Client: What is the target, and where does the binder sit?

Consultant: It is a hemerythrin from Comamonadaceae, possibly one domain of it. The site is a mostly helical face and an adjoining loop. All structures and binding changes here are computed predictions, not observations.

Client: The target sequence is MNRIEWNDKLKIGLEEIDNQHHELVVIYNGLCDAIESRAGSAETLSILQQLGHYTSVHFATEEALMRMMEYPDYEAHKKAHDALIEELRRLVRLAEELPQGVNFQLVYLIKQWLSQHIMETDVQFVPHFIARGIKPTLQKKGWFSKFNLFSA

The starting minibinder, 69 residues long, is MLKKLTKKERKEVFKFVQKVYKKLKKKGKLNDEKAQKLFFKAITLKVYALQGKRDPKKYKEVKEIVKEI

Here is the predicted structure of the unmutated complex.
């Protein structure tokens, strides 16, 4: 099964963003649950569309913050978000054409897509947000180690 | 089926973010952890309220959060 275990390694150290990433993982794991229970194409498509809707909310939130904080790589980050949204739209269209809806191959692609966003893309803006006055969470020890801010 | 915010809606979110950020800065609360959590939450709920659900509960929650800041 391709569920994602939510843990501290997935946290980037900004609590509300981490909460939103956690919600994305919950929705994704719910899709895995629906496929395992053979809930049918209508339910699995509904969950995939829910994931897409929440992803759009999440990316728009990050983009507004990046603009307000004057993040230097905003345009590149937004392009990455736009590409991820278009890929997710493509996956939804593919699932709508399948007789059984979302299948294991689509779940694998969605997992890779979600993991890349959480683990690689968003972490890049964190040092800038902290420098602009956003306070990291109490779990920031793992975050600082990940960025090597305290290493020689 | 995936709904992106329109250009007008993105402009509205950005203006809202600017308004709340300026309020926090004027009050000296940019480094206050509770105020930062409310700020992030208010932005997220504003975006959600705009994305075609137009949920009255979300609009009310945004207003309450902004008042608390």
């Amino acid at each position: 099964m391709n569920r994602i275990e939510w843990n501290d390694k997935l946290k980037i150290g900004l609590e509300e963003i981490d909460n939103q990433h956690h919600e994305l993982v919950v929705i994704y794991n719910g899709l895995c649950d629906a496929i395992e229970s053979r809930a049918g194409s209508a339910e699995t498509l509904s969950i995939l569309q829910q994931l897409g809707h929440y992803t759009s909310v999440h990316f728009a939130t990050e983009e507004a913050l990046m603009r307000m904080m004057e993040y230097p790589d905003y345009e590149a980050h937004k392009k990455a978000h736009d590409a991820l949204i278009e890929e997710l739209r493509r996956l939804v269209r593919l699932a709508e054409e399948l007789p059984q809806g979302v299948n294991f191959q689509l779940v694998y692609l969605i997992k890779q897509w979600l993991s890349q966003h959480i683990m690689e893309t968003d972490v890049q803006f964190v040092p800038h947000f902290i420098a602009r006055g956003i306070k990291p969470t109490l779990q920031k020890k793992g975050w600082f180690s990940k960025f090597n801010l305290f290493s020689a | 089926m995936l709904k992106k915010l329109t250009k007008k809606e993105r402009k509205e979110v950005f203006k809202f973010v600017q308004k709340v950020y300026k309020k926090l800065k004027k009050k000296g609360k940019l480094n206050d952890e509770k105020a930062q959590k409310l700020f992030f939450k208010a932005i997220t709920l504003k975006v959600y309220a705009l994305q075609g659900k137009r949920d009255p509960k979300k609009y009310k929650e945004v207003k309450e959060i902004v008042k608390e800041i």

Would the binder swaps p.Lys3Arg and p.Lys4Arg likely compromise its hold?

Consultant: Unlikely; the predicted hold tightens greatly, making this the working design. Arg4 keeps the salt bridge to target Asp82 and adds one to Glu63, while position 3 still only grazes the target. Arginine's reach may help, but the swaps share the credit.

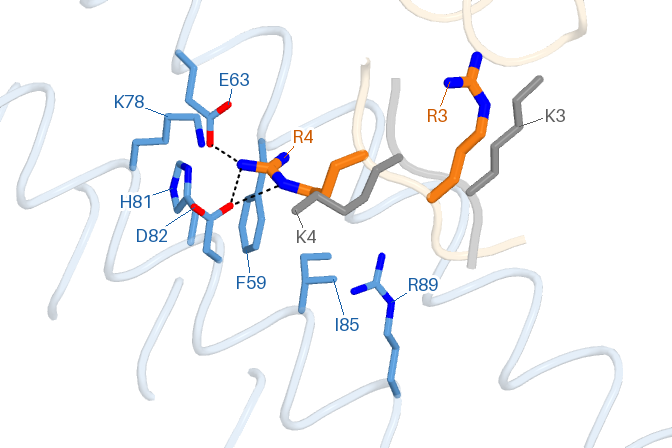
The p.Lys3Arg and p.Lys4Arg swaps near target Glu63 and Asp82, with old side chains gray, new ones orange and target residues blue. Here and below, any dashes link polar atoms that lie close in one sampled model; the text follows the consensus of the predictions, so the two can differ.

Client: Does p.Phe14Tyr push affinity up or down?

Consultant: Neither, the predictions suggest, so it is set aside. Either ring rests against target Arg67, and the hydroxyl adds no contact.

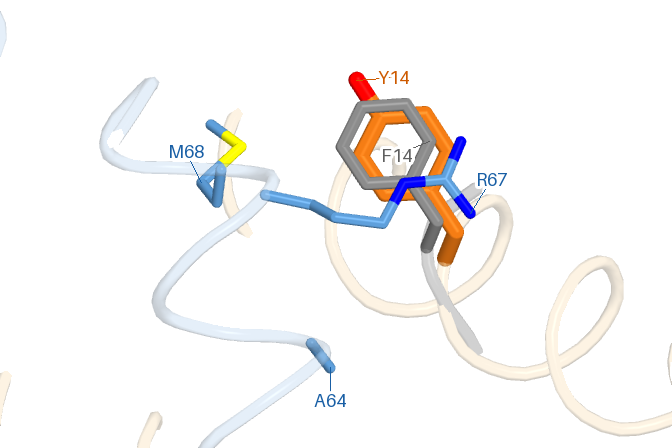
The p.Phe14Tyr swap beside target Arg67.

Client: Is the p.Leu2Ile candidate worse at binding than the working design?

Consultant: No, it is predicted to be better, and is kept. Ile2 retains leucine's contacts with target Gly52, Leu88 and Arg89 and adds Ile85. Its branching probably fits this hydrophobic patch more closely.

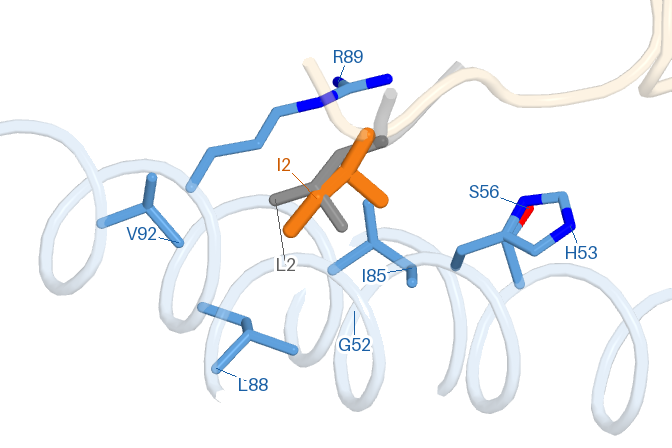
The p.Leu2Ile swap among target Gly52, Ile85, Leu88 and Arg89.

Client: Tag p.Asn31Glu with p.Phe40Tyr: better, worse or tie.

Consultant: Worse, as modelled. Binder Phe40 touches target Glu16, Ile17, Leu65 and Ile134; tyrosine loses both isoleucines, perhaps because its hydroxyl suits them poorly. Glu31 also gives up a faint contact with target Lys135.

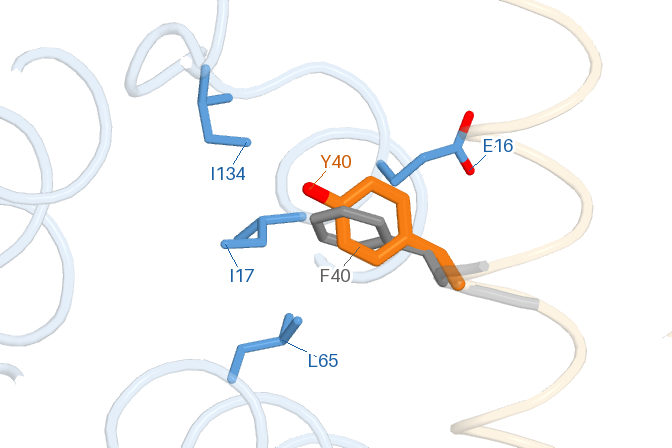
The p.Phe40Tyr swap near target Ile17, Leu65 and Ile134.

Client: Do p.Arg3Ser and p.Phe40Leu undermine what the working design does well?

Consultant: Yes, predicted binding weakens. Ser3 preserves the backbone hydrogen bond to target Ser56, but Leu40 misses target Ile17 and Ile134, so the smaller side chain may underfill the pocket.

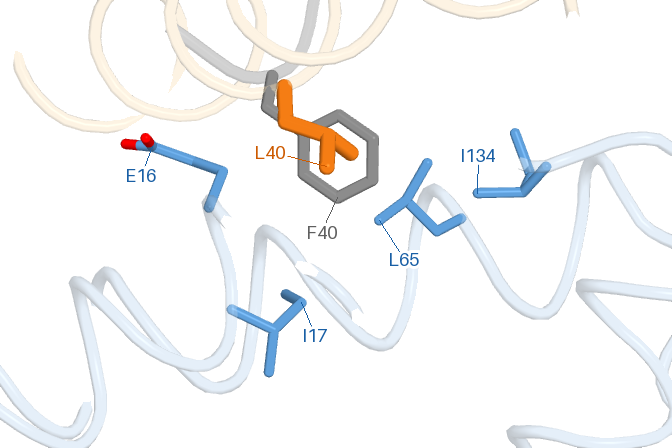
The p.Phe40Leu swap near target Ile17 and Ile134.

Client: Is the interaction likely to be reinforced by p.Leu5Arg with p.Phe40Leu?

Consultant: No, likely greatly undermined. Leu40 again loses both isoleucines. Arg5 pairs with target Glu63, apparently at binder Arg4's expense, and the binder's contacts with target Ile85 through Ile2 and Ser56 through Arg3 disappear.

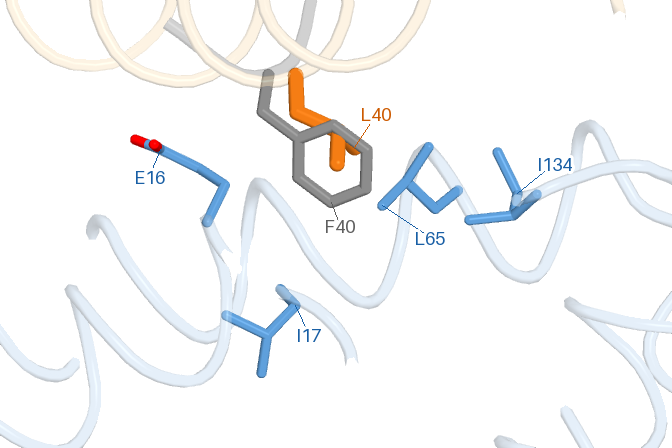
The p.Phe40Leu swap beside target Glu16 and Leu65.

Client: Would p.Tyr21Glu and p.Leu30Phe compromise the hold?

Consultant: Unlikely; it probably stays the same, so neither is kept. Glu21 touches target Met68 as tyrosine does, and Phe30 reaches it where leucine has no steady contact, without net benefit.

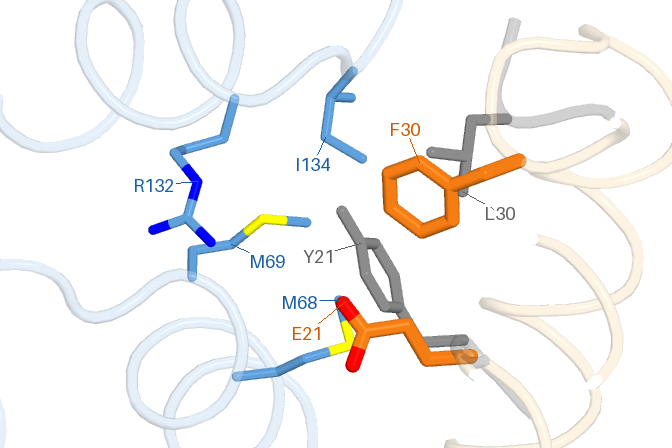
The p.Tyr21Glu and p.Leu30Phe swaps around target Met68.

Client: I'd welcome your opinion on which way p.Leu5Met with p.Leu30Phe moves affinity.

Consultant: Neither way in the predictions, so the working design stands. Met5 takes over leucine's contact with target Ala60, and Phe30 now meets target Met69 and Ile134. Extra contacts need not bring an advantage.

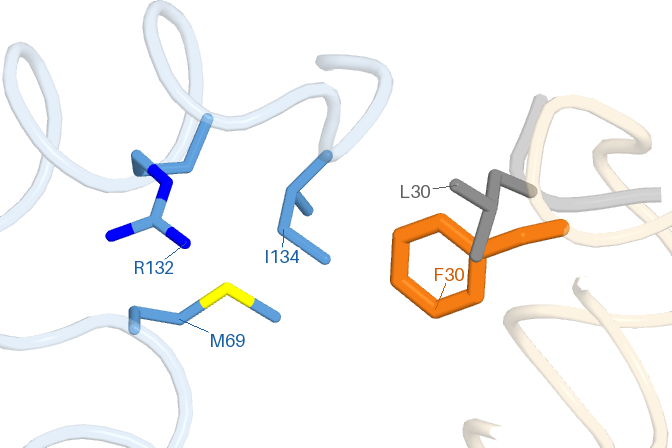
The p.Leu30Phe swap near target Met69 and Ile134.

Client: Is a candidate with p.Ile2Thr, p.Phe39Tyr, p.Val47Lys and p.Tyr48Ala worse at binding?

Consultant: Yes, far worse by prediction, with no reliable placement on the target. Binder Ile2 loses hydrophobic bulk, and Val47 and Tyr48, both normally against target Val57, become charged and small respectively. Those are plausible causes, but none is isolated.

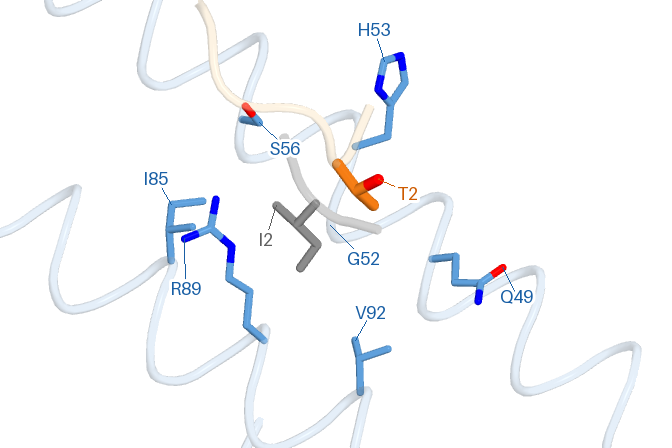
The p.Ile2Thr swap, overlaid on the earlier design's pose, near target Gly52, Ile85 and Arg89.

Client: Better, worse or tie for p.Ile2Tyr, p.Leu5Tyr, p.Gln18Met and p.Phe39Leu?

Consultant: Much worse, as computed. Tyr2 loses target Ile85 and Leu88, and Tyr5 moves from target Ala60 to Ser56, suggesting the rings are too bulky. Met18 and Leu39 lean on target Met68 without rescuing the candidate.

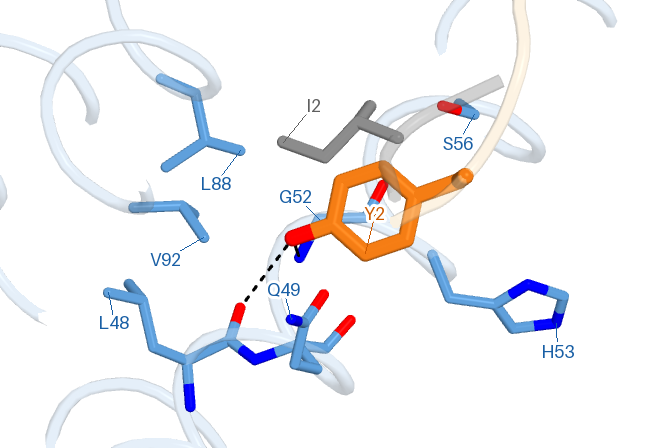
The p.Ile2Tyr swap near target Gly52, His53 and Leu88.

Client: Does p.Phe40Lys undermine the working design?

Consultant: Yes, predicted binding falls sharply, and this swap acts alone. Lysine keeps target Glu16 and Ile134 but loses Ile17 and Leu65. Despite the nearby acid, the pocket seems to need a broad nonpolar ring.

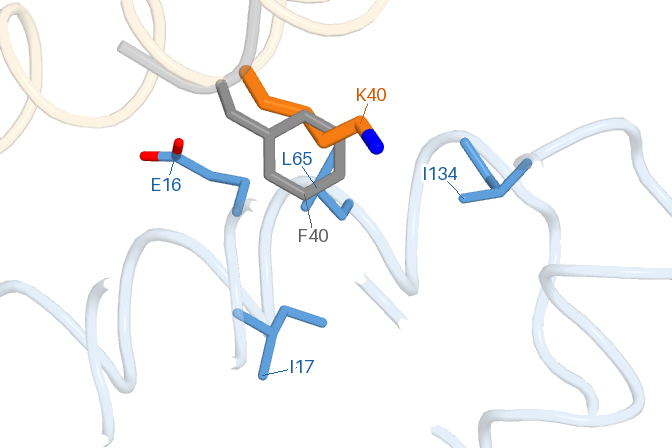
The p.Phe40Lys swap among target Glu16, Ile17, Leu65 and Ile134.

Client: Might p.Leu5Arg with p.Glu33Asp reinforce the interaction?

Consultant: No, it is likely weakened. Asp33 leaves a negative charge beside target Glu15. Arg5 again takes target Glu63 from binder Arg4, and Arg3's bond to target Ser56 goes, so the new salt bridge may distort the loop.

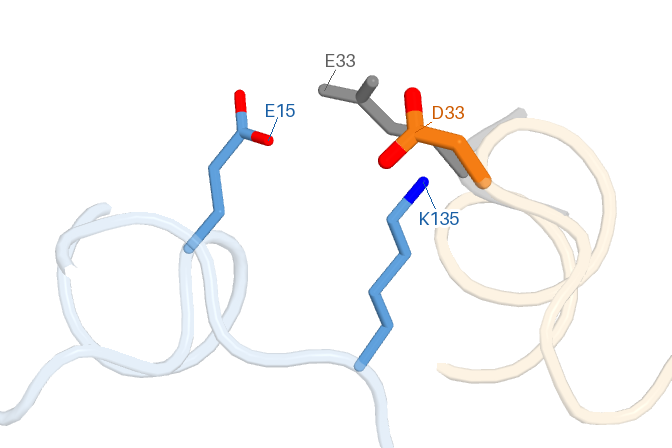
The p.Glu33Asp swap near target Glu15 and Lys135.

Client: Would p.Tyr21Asp, p.Leu30Trp, p.Asn31Asp and p.Val47Arg compromise the hold?

Consultant: Yes, probably severely, and the modelled binder finds no dependable position. Valine's place against target Val57 and Ala60 may not accommodate a long, charged side chain, though the other swaps could contribute.

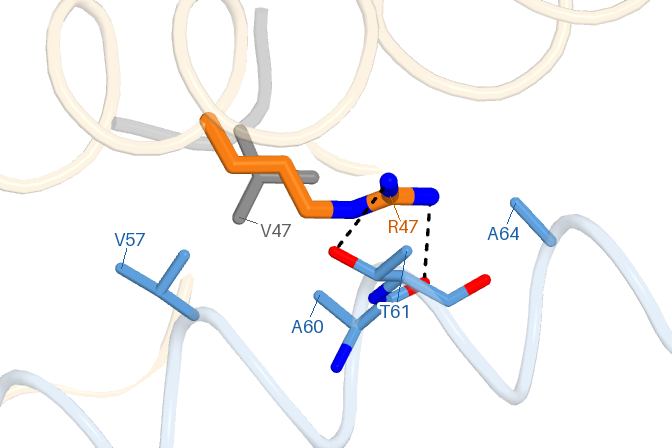
The p.Val47Arg swap near target Val57 and Ala60.

Client: Do p.Arg4Met, p.Phe14Tyr and p.Asn31Gly send affinity up or down?

Consultant: Neither, by prediction, so none is adopted. Met4 gives up the salt bridges to target Glu63 and Asp82, but escapes Lys78's like charge and lies against Ile85 and Arg89. Tyr14 adds target Met68. Losses and gains may cancel.

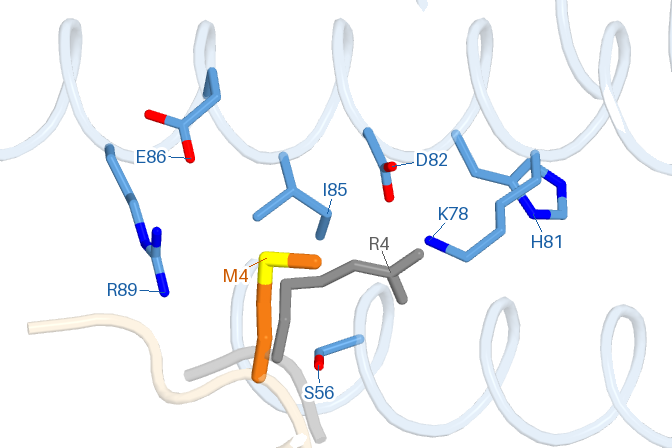
The p.Arg4Met swap near target Asp82, Ile85 and Arg89.

Client: Is the p.Ile2Leu and p.Arg4Tyr candidate a worse binder?

Consultant: Yes, far worse in the predictions, and the binder shifts. Tyr4 abandons the salt bridges for target Gly52, His53 and Ser56, while Leu2 moves to target Tyr54. Leucine fits the original site in earlier designs, so tyrosine is the likelier cause.

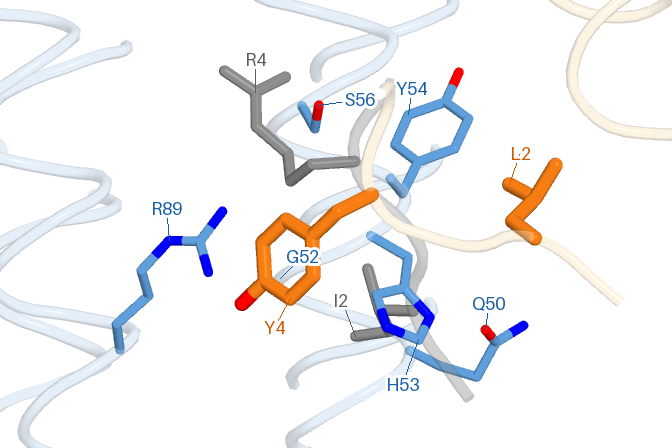
The p.Ile2Leu and p.Arg4Tyr swaps near target His53, Tyr54 and Ser56, with the old binder overlaid on the new pose.

Client: How would you tag p.Phe14Tyr, p.Tyr48Gln and p.Gln51Leu?

Consultant: Better, as predicted, and all are carried forward. Leu51 trades a hydrogen bond to target Ser56 for packing against Ser56 and Val57. Gln48 keeps target Val57 but drops His53 and Tyr54. Since Tyr14 alone ties, the gain probably comes from the other two, perhaps from leucine's nonpolar cover.

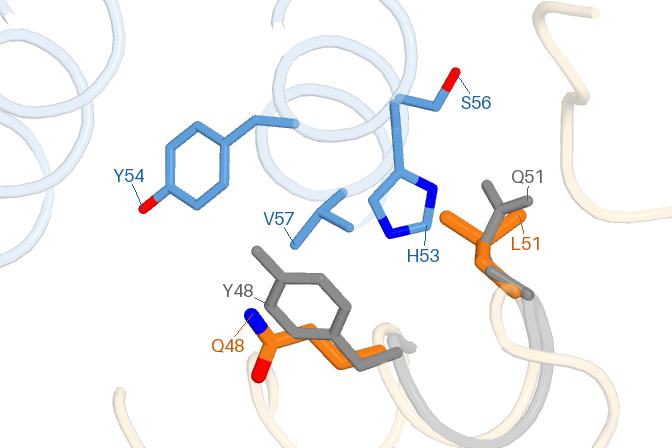
The p.Tyr48Gln and p.Gln51Leu swaps around target Ser56 and Val57.

Client: Do p.Arg3Ser, p.Thr44Ile and p.Leu51Ala undermine that design?

Consultant: Yes, heavily, as modelled. Ile44 cannot make threonine's hydrogen bond to target Gln20, and Ala51 only brushes target His53 and Val57. Either loss could matter; Ser3 keeps its backbone bond.

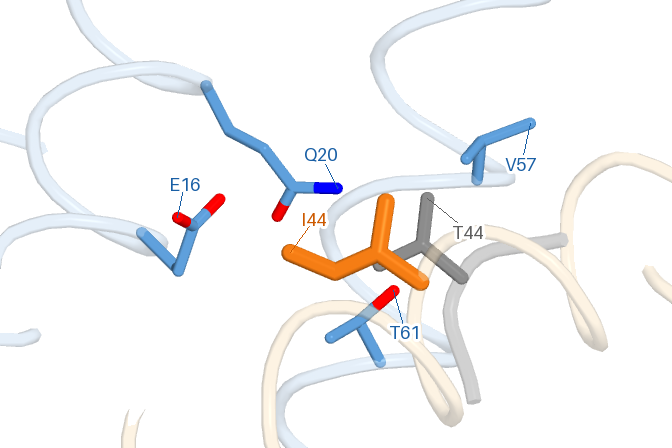
The p.Thr44Ile swap beside target Gln20.

Client: Is the interaction reinforced by p.Arg4Lys, p.Val17Ala, p.Asn31Gly and p.Glu61Lys?

Consultant: Yes, likely reinforced, and all are kept. Lys4 holds target Asp82, losing Glu63 but also the repulsion from Lys78. Gly31 bonds backbone to backbone with target Gly133, and binder Tyr21 gains a bond to target Arg132's backbone. Ala17 still touches target Met68, perhaps letting its helix settle closer. Lys61 makes no steady contact.

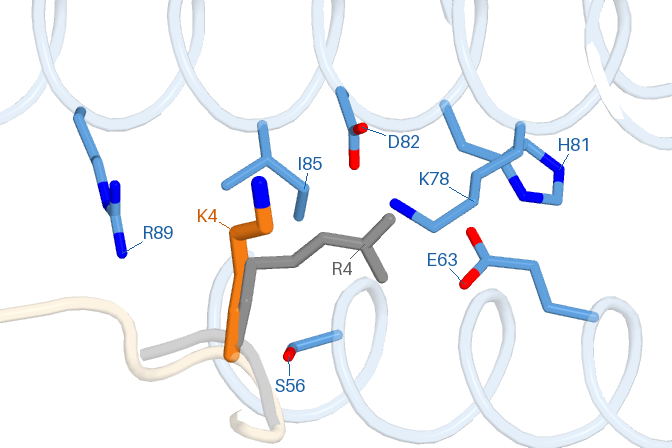
The p.Arg4Lys swap near target Glu63, Lys78 and Asp82.

Client: Which design is best overall?

Consultant: That last candidate, predicted to bind far better than the start, with a confidently modelled interface: MIRKLTKKERKEVYKFAQKVYKKLKKKGKLGDEKAQKLFFKAITLKVQALLGKRDPKKYKKVKEIVKEI

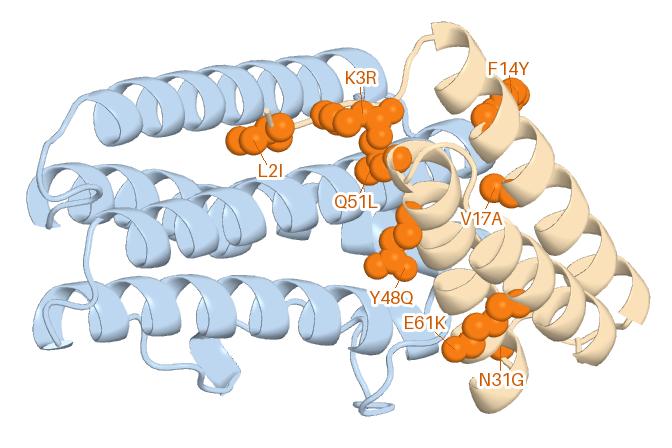
The final complex, with the target pale blue, the binder pale orange and side chains that differ from the start as orange spheres.

Client: What does this target want from a binder?

Consultant: The predictions favor isoleucine at binder position 2, against target Ile85 and Leu88, and phenylalanine at 40, among target Ile17, Leu65 and Ile134. These have the clearest evidence. Grouped swaps suggest nonpolar side chains at 5, 47 and 51, along target Val57 and Ala60, a hydrogen-bonding threonine at 44 for target Gln20, and glycine at 31 beside target Gly133. Position 4 takes lysine or arginine toward target Asp82, though methionine appears tolerated.

They disfavor replacing binder Phe40 and, less certainly, tyrosine at 2, 4 or 5, arginine at 5, positive charge at 47, and shrinking Leu51.